# Mutating a nanobody against an Actinomycetes tail terminator

The target is the tail terminator from Actinomycetes: MNDRDLTIAICGLLGELPGWSWSETGTYPADRVGVFYGPIPDAPDTAVGVRVYGGTDDVEVYGPTRSVQLLIRGARNQPDSADKLASLAFLMMQGRMRTGGINHIQRTSFGPLGADGNGREERSENYTIQLDNLEAVLGFAIGAFGIDPFGV

The starting nanobody, numbered sequentially along its chain: QVQLQESGGGLVQAGGSLRLSCAASGRTFSIYTVGWFRQAPGKEREFVAAVRPLLGITYNADSVKGRFTISRDNAKNTVSLQMNSLKPEDTAVYYCAAGTSNSLDGDDFPYWGQGTQVTVSS

Structure prediction before any mutation:
Amino acid sequence: MNDRDLTIAICGLLGELPGWSWSETGTYPADRVGVFYGPIPDAPDTAVGVRVYGGTDDVEVYGPTRSVQLLIRGARNQPDSADKLASLAFLMMQGRMRTGGINHIQRTSFGPLGADGNGREERSENYTIQLDNLEAVLGFAIGAFGIDPFGV
Amino acid sequence: QVQLQESGGGLVQAGGSLRLSCAASGRTFSIYTVGWFRQAPGKEREFVAAVRPLLGITYNADSVKGRFTISRDNAKNTVSLQMNSLKPEDTAVYYCAAGTSNSLDGDDFPYWGQGTQVTVSS
Repeated sequence: MNDRDLTIAICGLLGELPGWSWSETGTYPADRVGVFYGPIPDAPDTAVGVRVYGGTDDVEVYGPTRSVQLLIRGARNQPDSADKLASLAFLMMQGRMRTGGINHIQRTSFGPLGADGNGREERSENYTIQLDNLEAVLGFAIGAFGIDPFGV
Repeated sequence: QVQLQESGGGLVQAGGSLRLSCAASGRTFSIYTVGWFRQAPGKEREFVAAVRPLLGITYNADSVKGRFTISRDNAKNTVSLQMNSLKPEDTAVYYCAAGTSNSLDGDDFPYWGQGTQVTVSS
């Protein structure tokens, strides 16, 4: 799974929350929590940006890891709004085991970033994501069982 | 790019069953929502069922709820639609579609198969 596909997968996961929306076109009604690939735009007020910013490529022991940041912006003049959104995101992310290339997700750090010029609090949430060791597993499966590789 | 191929269509008696399959090739299938849509002659395309990636949450149109079951197998790059208790009204071309959006609107699905005909005789 490359960084783009991982970012999209996390956006889709967060978009399952009630009242949250993810679409690659990125235009949402003002009453939704908008999920975005990377930077968050000025609207809607409540928004989450998803960004891969690091990781490791060791495939022999635990498989690749990726560092993913959620930038979370809360509603105007509601100082606890970003914290509530982060708690919802944590419920979707933390301890998840997934099919299709994601093995494990764990929050590793978080912190407030202060309010913007419109009184919208911002918060960062950092997760480490363990990806499946697909190349090692695939090599074994082809040799032992003749399994056809999944595309890319 | 994802390429999709439907199979399993055919002619069936009312009250019978069919199992449609959607096979994918290309990019990682596991990040896509896969949906089934259908179009009867002279009608607009309608949503039938979808399965989300990762959590595997499923959605069904009200007209097929309790009769159709969607499932996915990421190891085989396939999505299946089990269609039970078929009615003449289910007669249509069935399309497999894939996209990453949480929307179930067909316009938000960029990848489509060629379609497979399902005909339910009375």

Every structure and outcome here is a computed prediction, not a laboratory measurement.

1. The binder's Asn102, in CDR3, hydrogen-bonds to the target's Glu16 and the backbone of Gly12 and Trp22, and rests against Gly15. Does glycine in place of Asn102 weaken the interaction? Yes, the predicted interaction is far weaker, and the starting design remains the incumbent, the best so far. The mutant cannot be placed reliably on the target. Glycine probably both forfeits the side-chain bonds and makes the loop floppier.

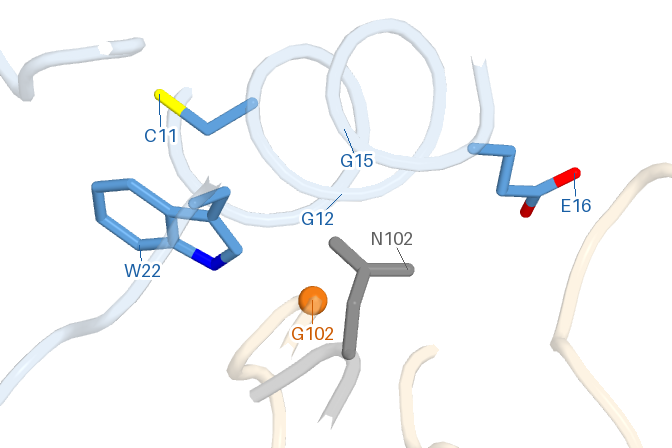
Glycine in place of Asn102 near target Gly12, Gly15, Glu16 and Trp22, with the old side chain gray, the new residue orange and the target blue. These views use one predicted model apiece and draw its polar contacts as dashes; the text goes by what most predictions agree on, which may be fewer bonds.

2. The binder's Leu54, in CDR2, sits against target Ala9 and Ile102, while Asp108, in CDR3, has no lasting partner. Do tryptophan in place of Leu54 and glutamine in place of Asp108 reduce affinity? No, they raise predicted affinity, and both carry forward. The binder shifts: Trp54 spreads across target Ala9, Leu13, Glu16, Arg96 and Thr99, and Gln108 hydrogen-bonds to target Ser23 and Thr25. The broad ring, the new polar bonds or both could be responsible.

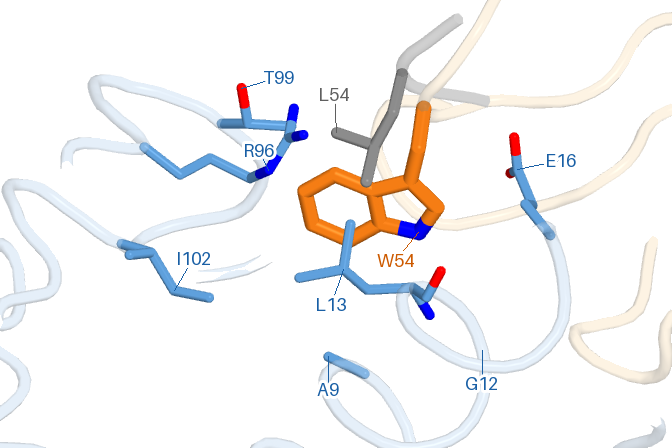
Tryptophan in place of Leu54 among target Ala9, Leu13, Glu16, Arg96 and Thr99, with the old binder laid onto the new pose.

3. The binder's Leu55 now touches target Glu16 and Met92, and Gln108 bonds to target Ser23 and Thr25. Which binds more tightly, the incumbent or a mutant with threonine in place of Leu55 and glutamate in place of Gln108? The mutant is predicted to, and it becomes the incumbent. The pose moves again. Thr55 leaves Met92 but adds a side-chain hydrogen bond to Glu16, while Glu108 bonds to Ser23. A hydroxyl plausibly suits the acidic Glu16 better than leucine does, though neither mutation is tested alone.

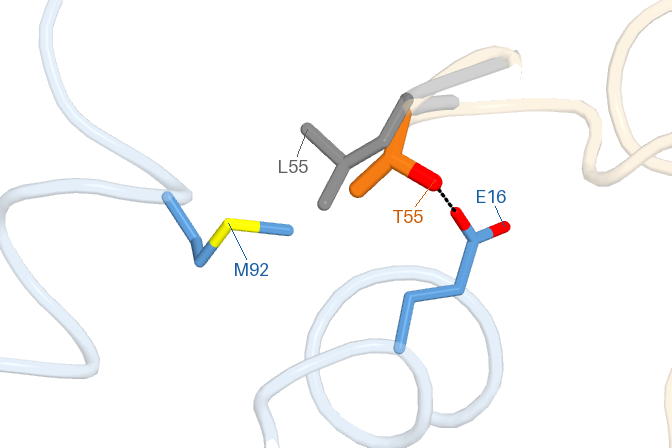
Threonine in place of Leu55, with target Glu16 and Met92.

4. The binder's Arg52 lies against target Glu16, and its Thr100 touches target Ile8 and hydrogen-bonds to Trp22 and Glu24. How does a mutant with tyrosine in place of Arg52 and isoleucine in place of Thr100 stack up against the incumbent? Far behind on predicted binding, so it is dropped. No convincing pose emerges. Losing a positive charge beside Glu16 may hurt, as may losing threonine's hydroxyl.

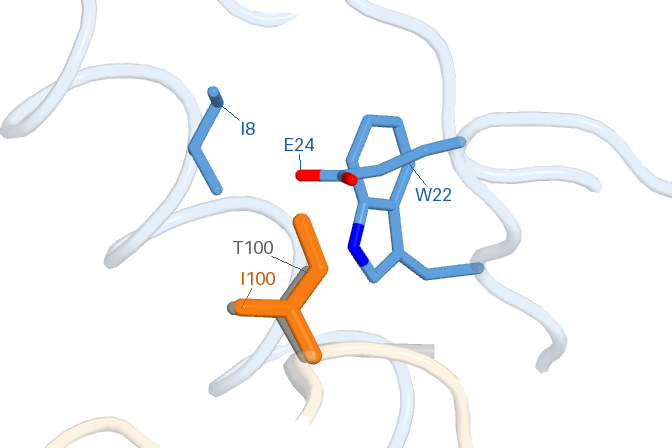
Isoleucine in place of Thr100, laid onto the earlier pose beside target Ile8, Trp22 and Glu24.

5. The binder's Asn102 now hydrogen-bonds to the backbone of target Gly15 and Trp22 and leans on Ser21. Could serine in place of Asn102 weaken the interaction? Unlikely; it is predicted to strengthen it, and serine stays. Ser102 keeps those bonds, while nearby Thr100 gains packing and a backbone hydrogen bond with target Glu24. The shorter side chain may let the loop settle closer without giving up its polar anchor.

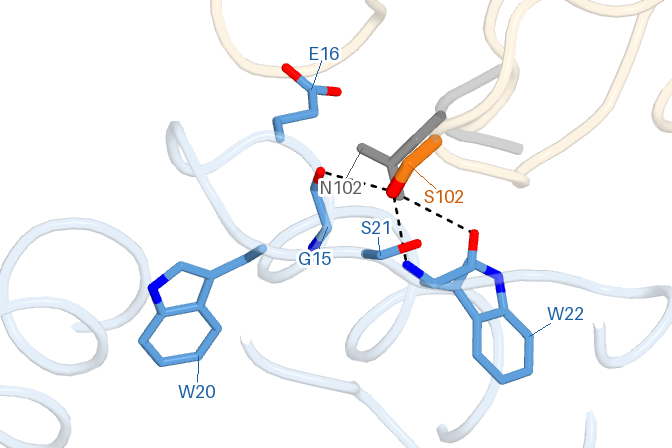
Serine in place of Asn102, with target Gly15, Ser21 and Trp22.

6. The binder's Thr100 nestles against target Ile8 and Glu24 and bonds to Trp22 and Glu24, while Ser102 holds the target backbone. Could serine in place of Thr100 and asparagine in place of Ser102 cost the binder some grip? Yes, the modelled grip loosens sharply, and the incumbent stands. Asn102 still bonds to the backbone, but Ser100 no longer packs against Ile8 or Glu24. Undoing the previous gain probably explains part of the loss, and threonine's missing methyl group may add to it.

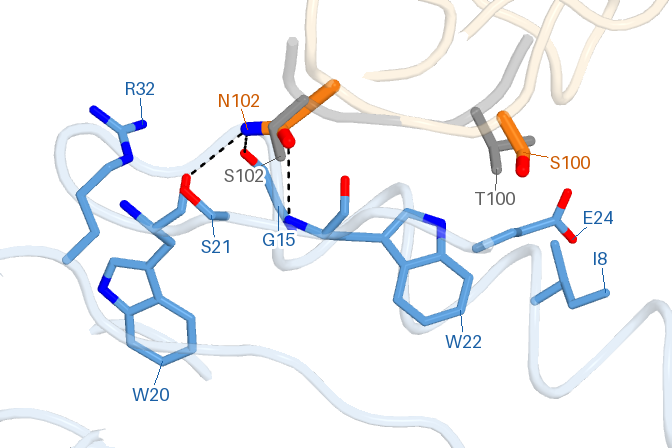
Serine in place of Thr100 and asparagine in place of Ser102, with target Ile8, Gly15, Trp22 and Glu24.

7. The binder's Pro53 touches target Glu16, and Ser102 bonds to target Gly15 and Trp22. Do aspartate in place of Pro53 and isoleucine in place of Ser102 weaken the interaction? Yes, greatly in the prediction, and neither is kept. With no dependable pose, the reasons are guesses: aspartate may repel Glu16, and isoleucine brings bulk with no hydroxyl for the target backbone.

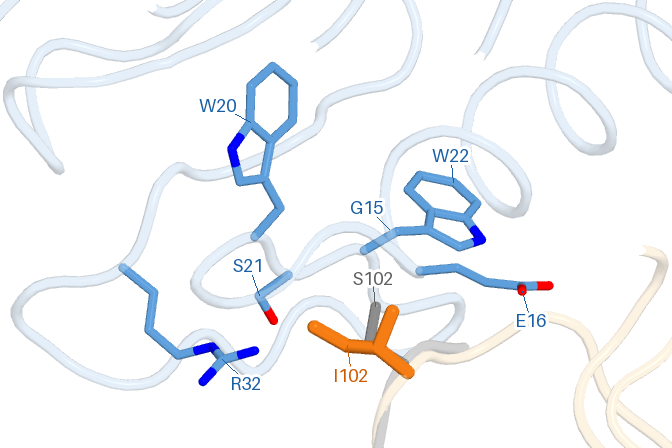
Isoleucine in place of Ser102, laid onto the earlier pose near target Gly15, Ser21 and Trp22.

8. In CDR3, Gly99 grazes target Glu24 and Pro110 rests on it. Do leucine in place of Gly99 and tyrosine in place of Pro110 reduce affinity? Yes, predicted affinity falls steeply, and both are discarded. Leu99 finds no stable contact, and Tyr110 only brushes Glu24. Other contacts vanish too, including the salt bridge from binder Arg27 to target Asp5. The glycine and proline may help set the loop's shape.

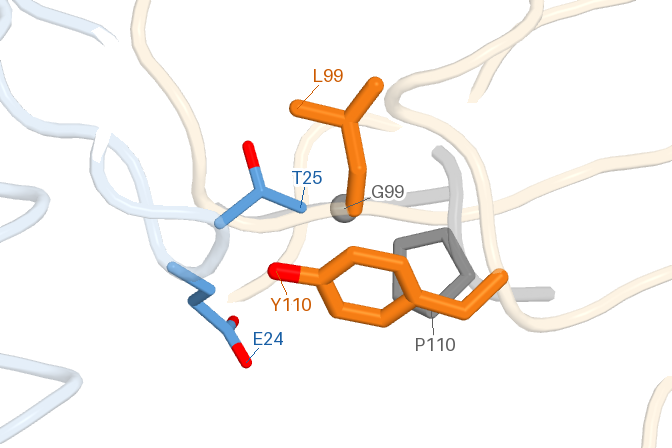
Leucine in place of Gly99 and tyrosine in place of Pro110, with target Glu24 and Thr25.

9. The binder's Ser102 touches target Ser21 and bonds to the backbone of Gly15 and Trp22. Compare threonine in place of Ser102 with the incumbent: which binds more tightly? Neither; they look about equivalent in the prediction, so serine remains. Thr102 makes the same contacts, suggesting that the hydroxyl matters and an extra methyl group is tolerated.

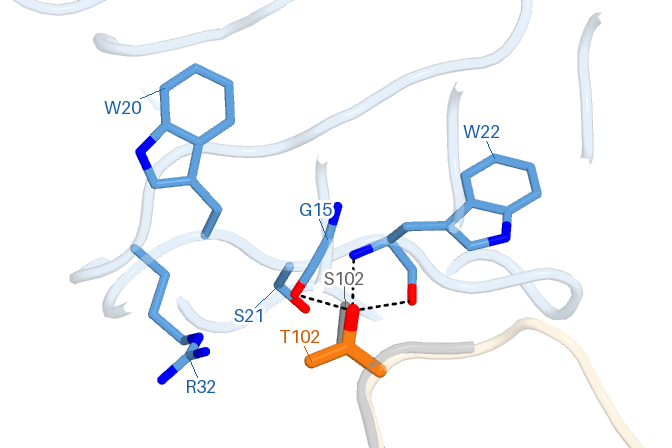
Threonine in place of Ser102, with target Gly15, Ser21 and Trp22.

10. The binder's Ile31, in CDR1, lies against target Ala9. How does histidine in place of Ile31 stack up against the incumbent? Roughly level on computed binding, and isoleucine is retained. His31 also touches Ala9, so this spot seems to accept quite different side chains.

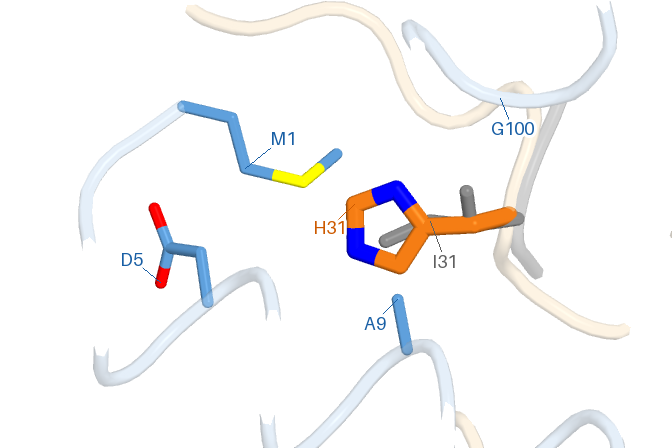
Histidine in place of Ile31, with target Asp5, Ala9 and Gly100.

11. The binder's Thr100 engages target Ile8, Trp22 and Glu24, and Ser102 engages target Gly15, Ser21 and Trp22. Could alanine in place of Thr100 and aspartate in place of Ser102 weaken the interaction? Yes, it is expected to weaken severely, and the mutant is set aside. Ala100 manages only a backbone bond to Trp22. Asp102 gains a salt bridge with target Arg32 but loses the bond to Gly15, probably because a carboxylate cannot donate a hydrogen to a backbone carbonyl. The new bridge apparently cannot offset the combined losses.

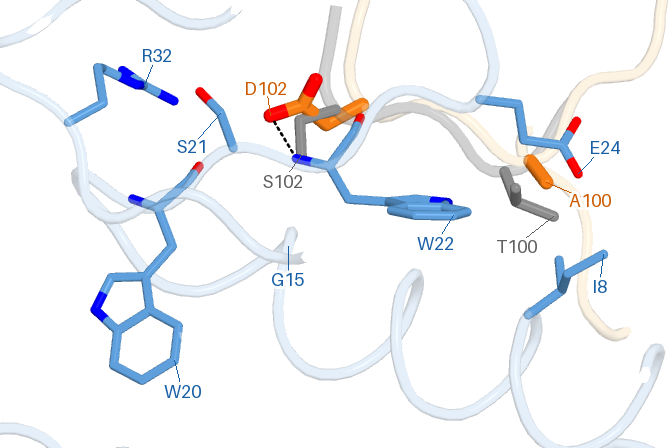
Alanine in place of Thr100 and aspartate in place of Ser102, with target Ile8, Gly15, Trp22, Glu24 and Arg32.

12. The binder's Arg52 contacts target Glu16, and Ser101 hydrogen-bonds to the backbone of target Glu24. Could serine in place of Arg52 and tyrosine in place of Ser101 cost the binder some grip? Yes, much of its predicted grip, so the incumbent holds. The mutant's placement is uncertain. Serine may be too short to reach Glu16, or tyrosine may crowd a closely fitted loop.

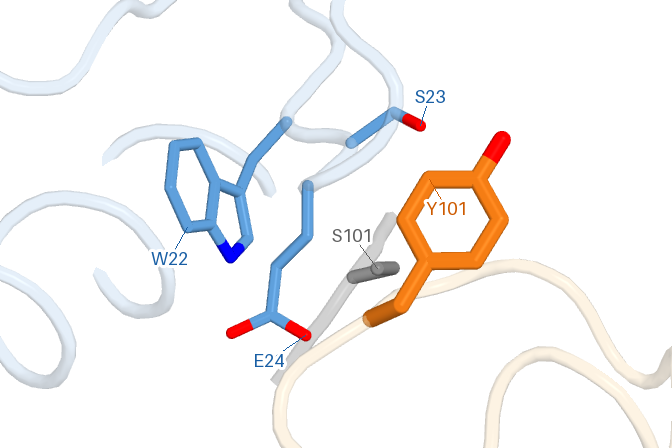
Tyrosine in place of Ser101, with target Trp22, Ser23 and Glu24.

13. The binder's Gly99 makes only glancing contact with target Glu24. Does asparagine in place of Gly99 weaken the interaction? Yes, the modelled interaction weakens, and glycine stays. Asn99 gains no steady partner, while its neighbour Thr100 loses its bond to target Trp22 and some of its hold on Glu24. A side chain here seems to disturb the loop, as leucine may have done earlier.

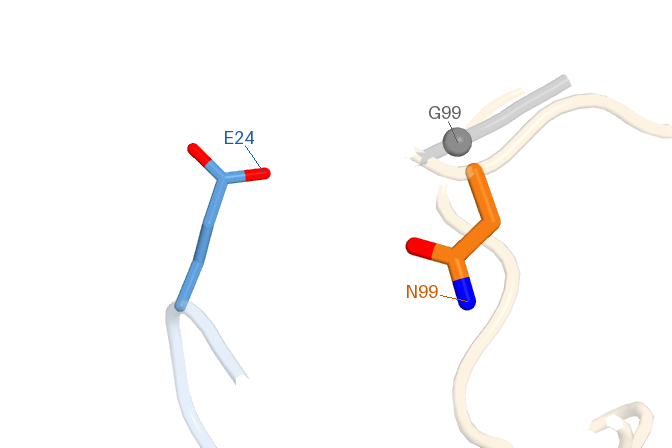
Asparagine in place of Gly99, with target Glu24.

14. The binder's Ser101 offers its hydroxyl to the backbone of target Glu24. Does glutamate in place of Ser101 reduce affinity? Yes, computed affinity drops, and the mutation is not kept. Glu101 adds contacts with target Trp22 and Ser23 but puts a negative charge near Glu24, and binder Thr100 loses its hold on that residue. Repulsion likely outweighs the added contacts.

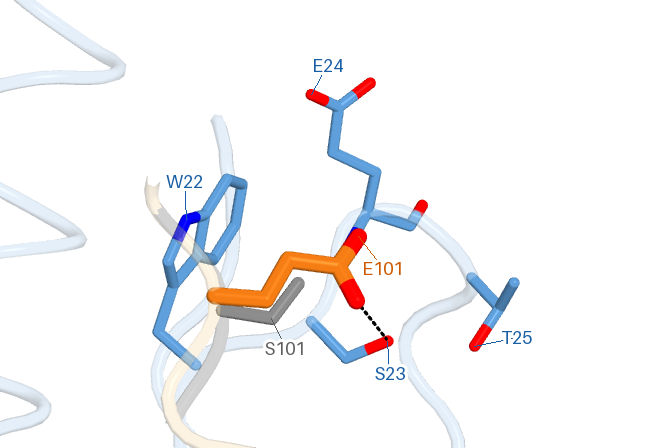
Glutamate in place of Ser101, with target Trp22, Ser23, Glu24 and Thr25.

15. The binder's Arg52 and Pro53 both rest against target Glu16. Which binds more tightly, the incumbent or a mutant with tyrosine in place of Arg52 and arginine in place of Pro53? The incumbent, by a wide predicted margin. Tyr52 still touches Glu16 and Arg53 bonds to target Glu16 and Thr99, but binder Ser102 loses its bond to target Gly15 and its contact with Ser21. The local contacts do not explain so large a loss; the mutations may unsettle CDR3 indirectly.

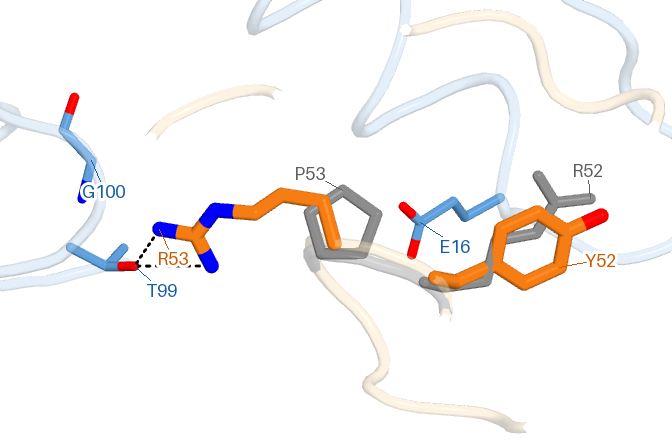
Tyrosine in place of Arg52 and arginine in place of Pro53 near target Glu16, Thr99 and Gly100, with the old binder laid onto the new pose.

The best design overall is the fifth mutant, which carries Trp54, Thr55, Ser102 and Glu108 and is predicted to bind far better than the start, with a confidently modelled interface.

Its sequence: QVQLQESGGGLVQAGGSLRLSCAASGRTFSIYTVGWFRQAPGKEREFVAAVRPWTGITYNADSVKGRFTISRDNAKNTVSLQMNSLKPEDTAVYYCAAGTSSSLDGDEFPYWGQGTQVTVSS

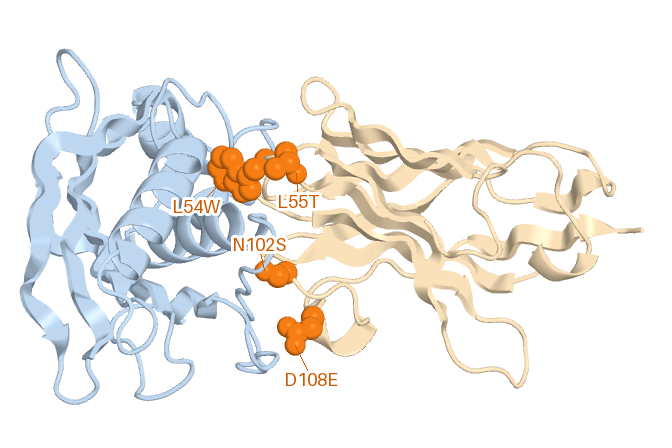
The final complex, with the target pale blue, the binder pale orange and the side chains that differ from the start as orange spheres.

Against this target, the predictions favor small hydroxyl-bearing side chains in CDR3, lying along the target loop from Ser21 to Glu24. Binder Thr100 combines hydrogen bonds with packing against target Ile8, and Ser101 bonds to the target backbone. At binder position 102, serine or threonine serves best, asparagine less well and glycine poorly.

In CDR2, they favor a broad aromatic at position 54 against target Ala9 and Leu13, and a hydrogen-bond donor at 55 for target Glu16. Each arrives alongside a change at binder position 108, where glutamine or glutamate reaches target Ser23, so individual credit is uncertain. Binder position 31 accepts either isoleucine or histidine.

The predictions disfavor side chains at binder position 99 and a negative charge at 101, close to target Glu24. They also favor keeping the binder's Arg52, Pro53, Thr100 and Pro110, though that evidence comes only from paired mutations.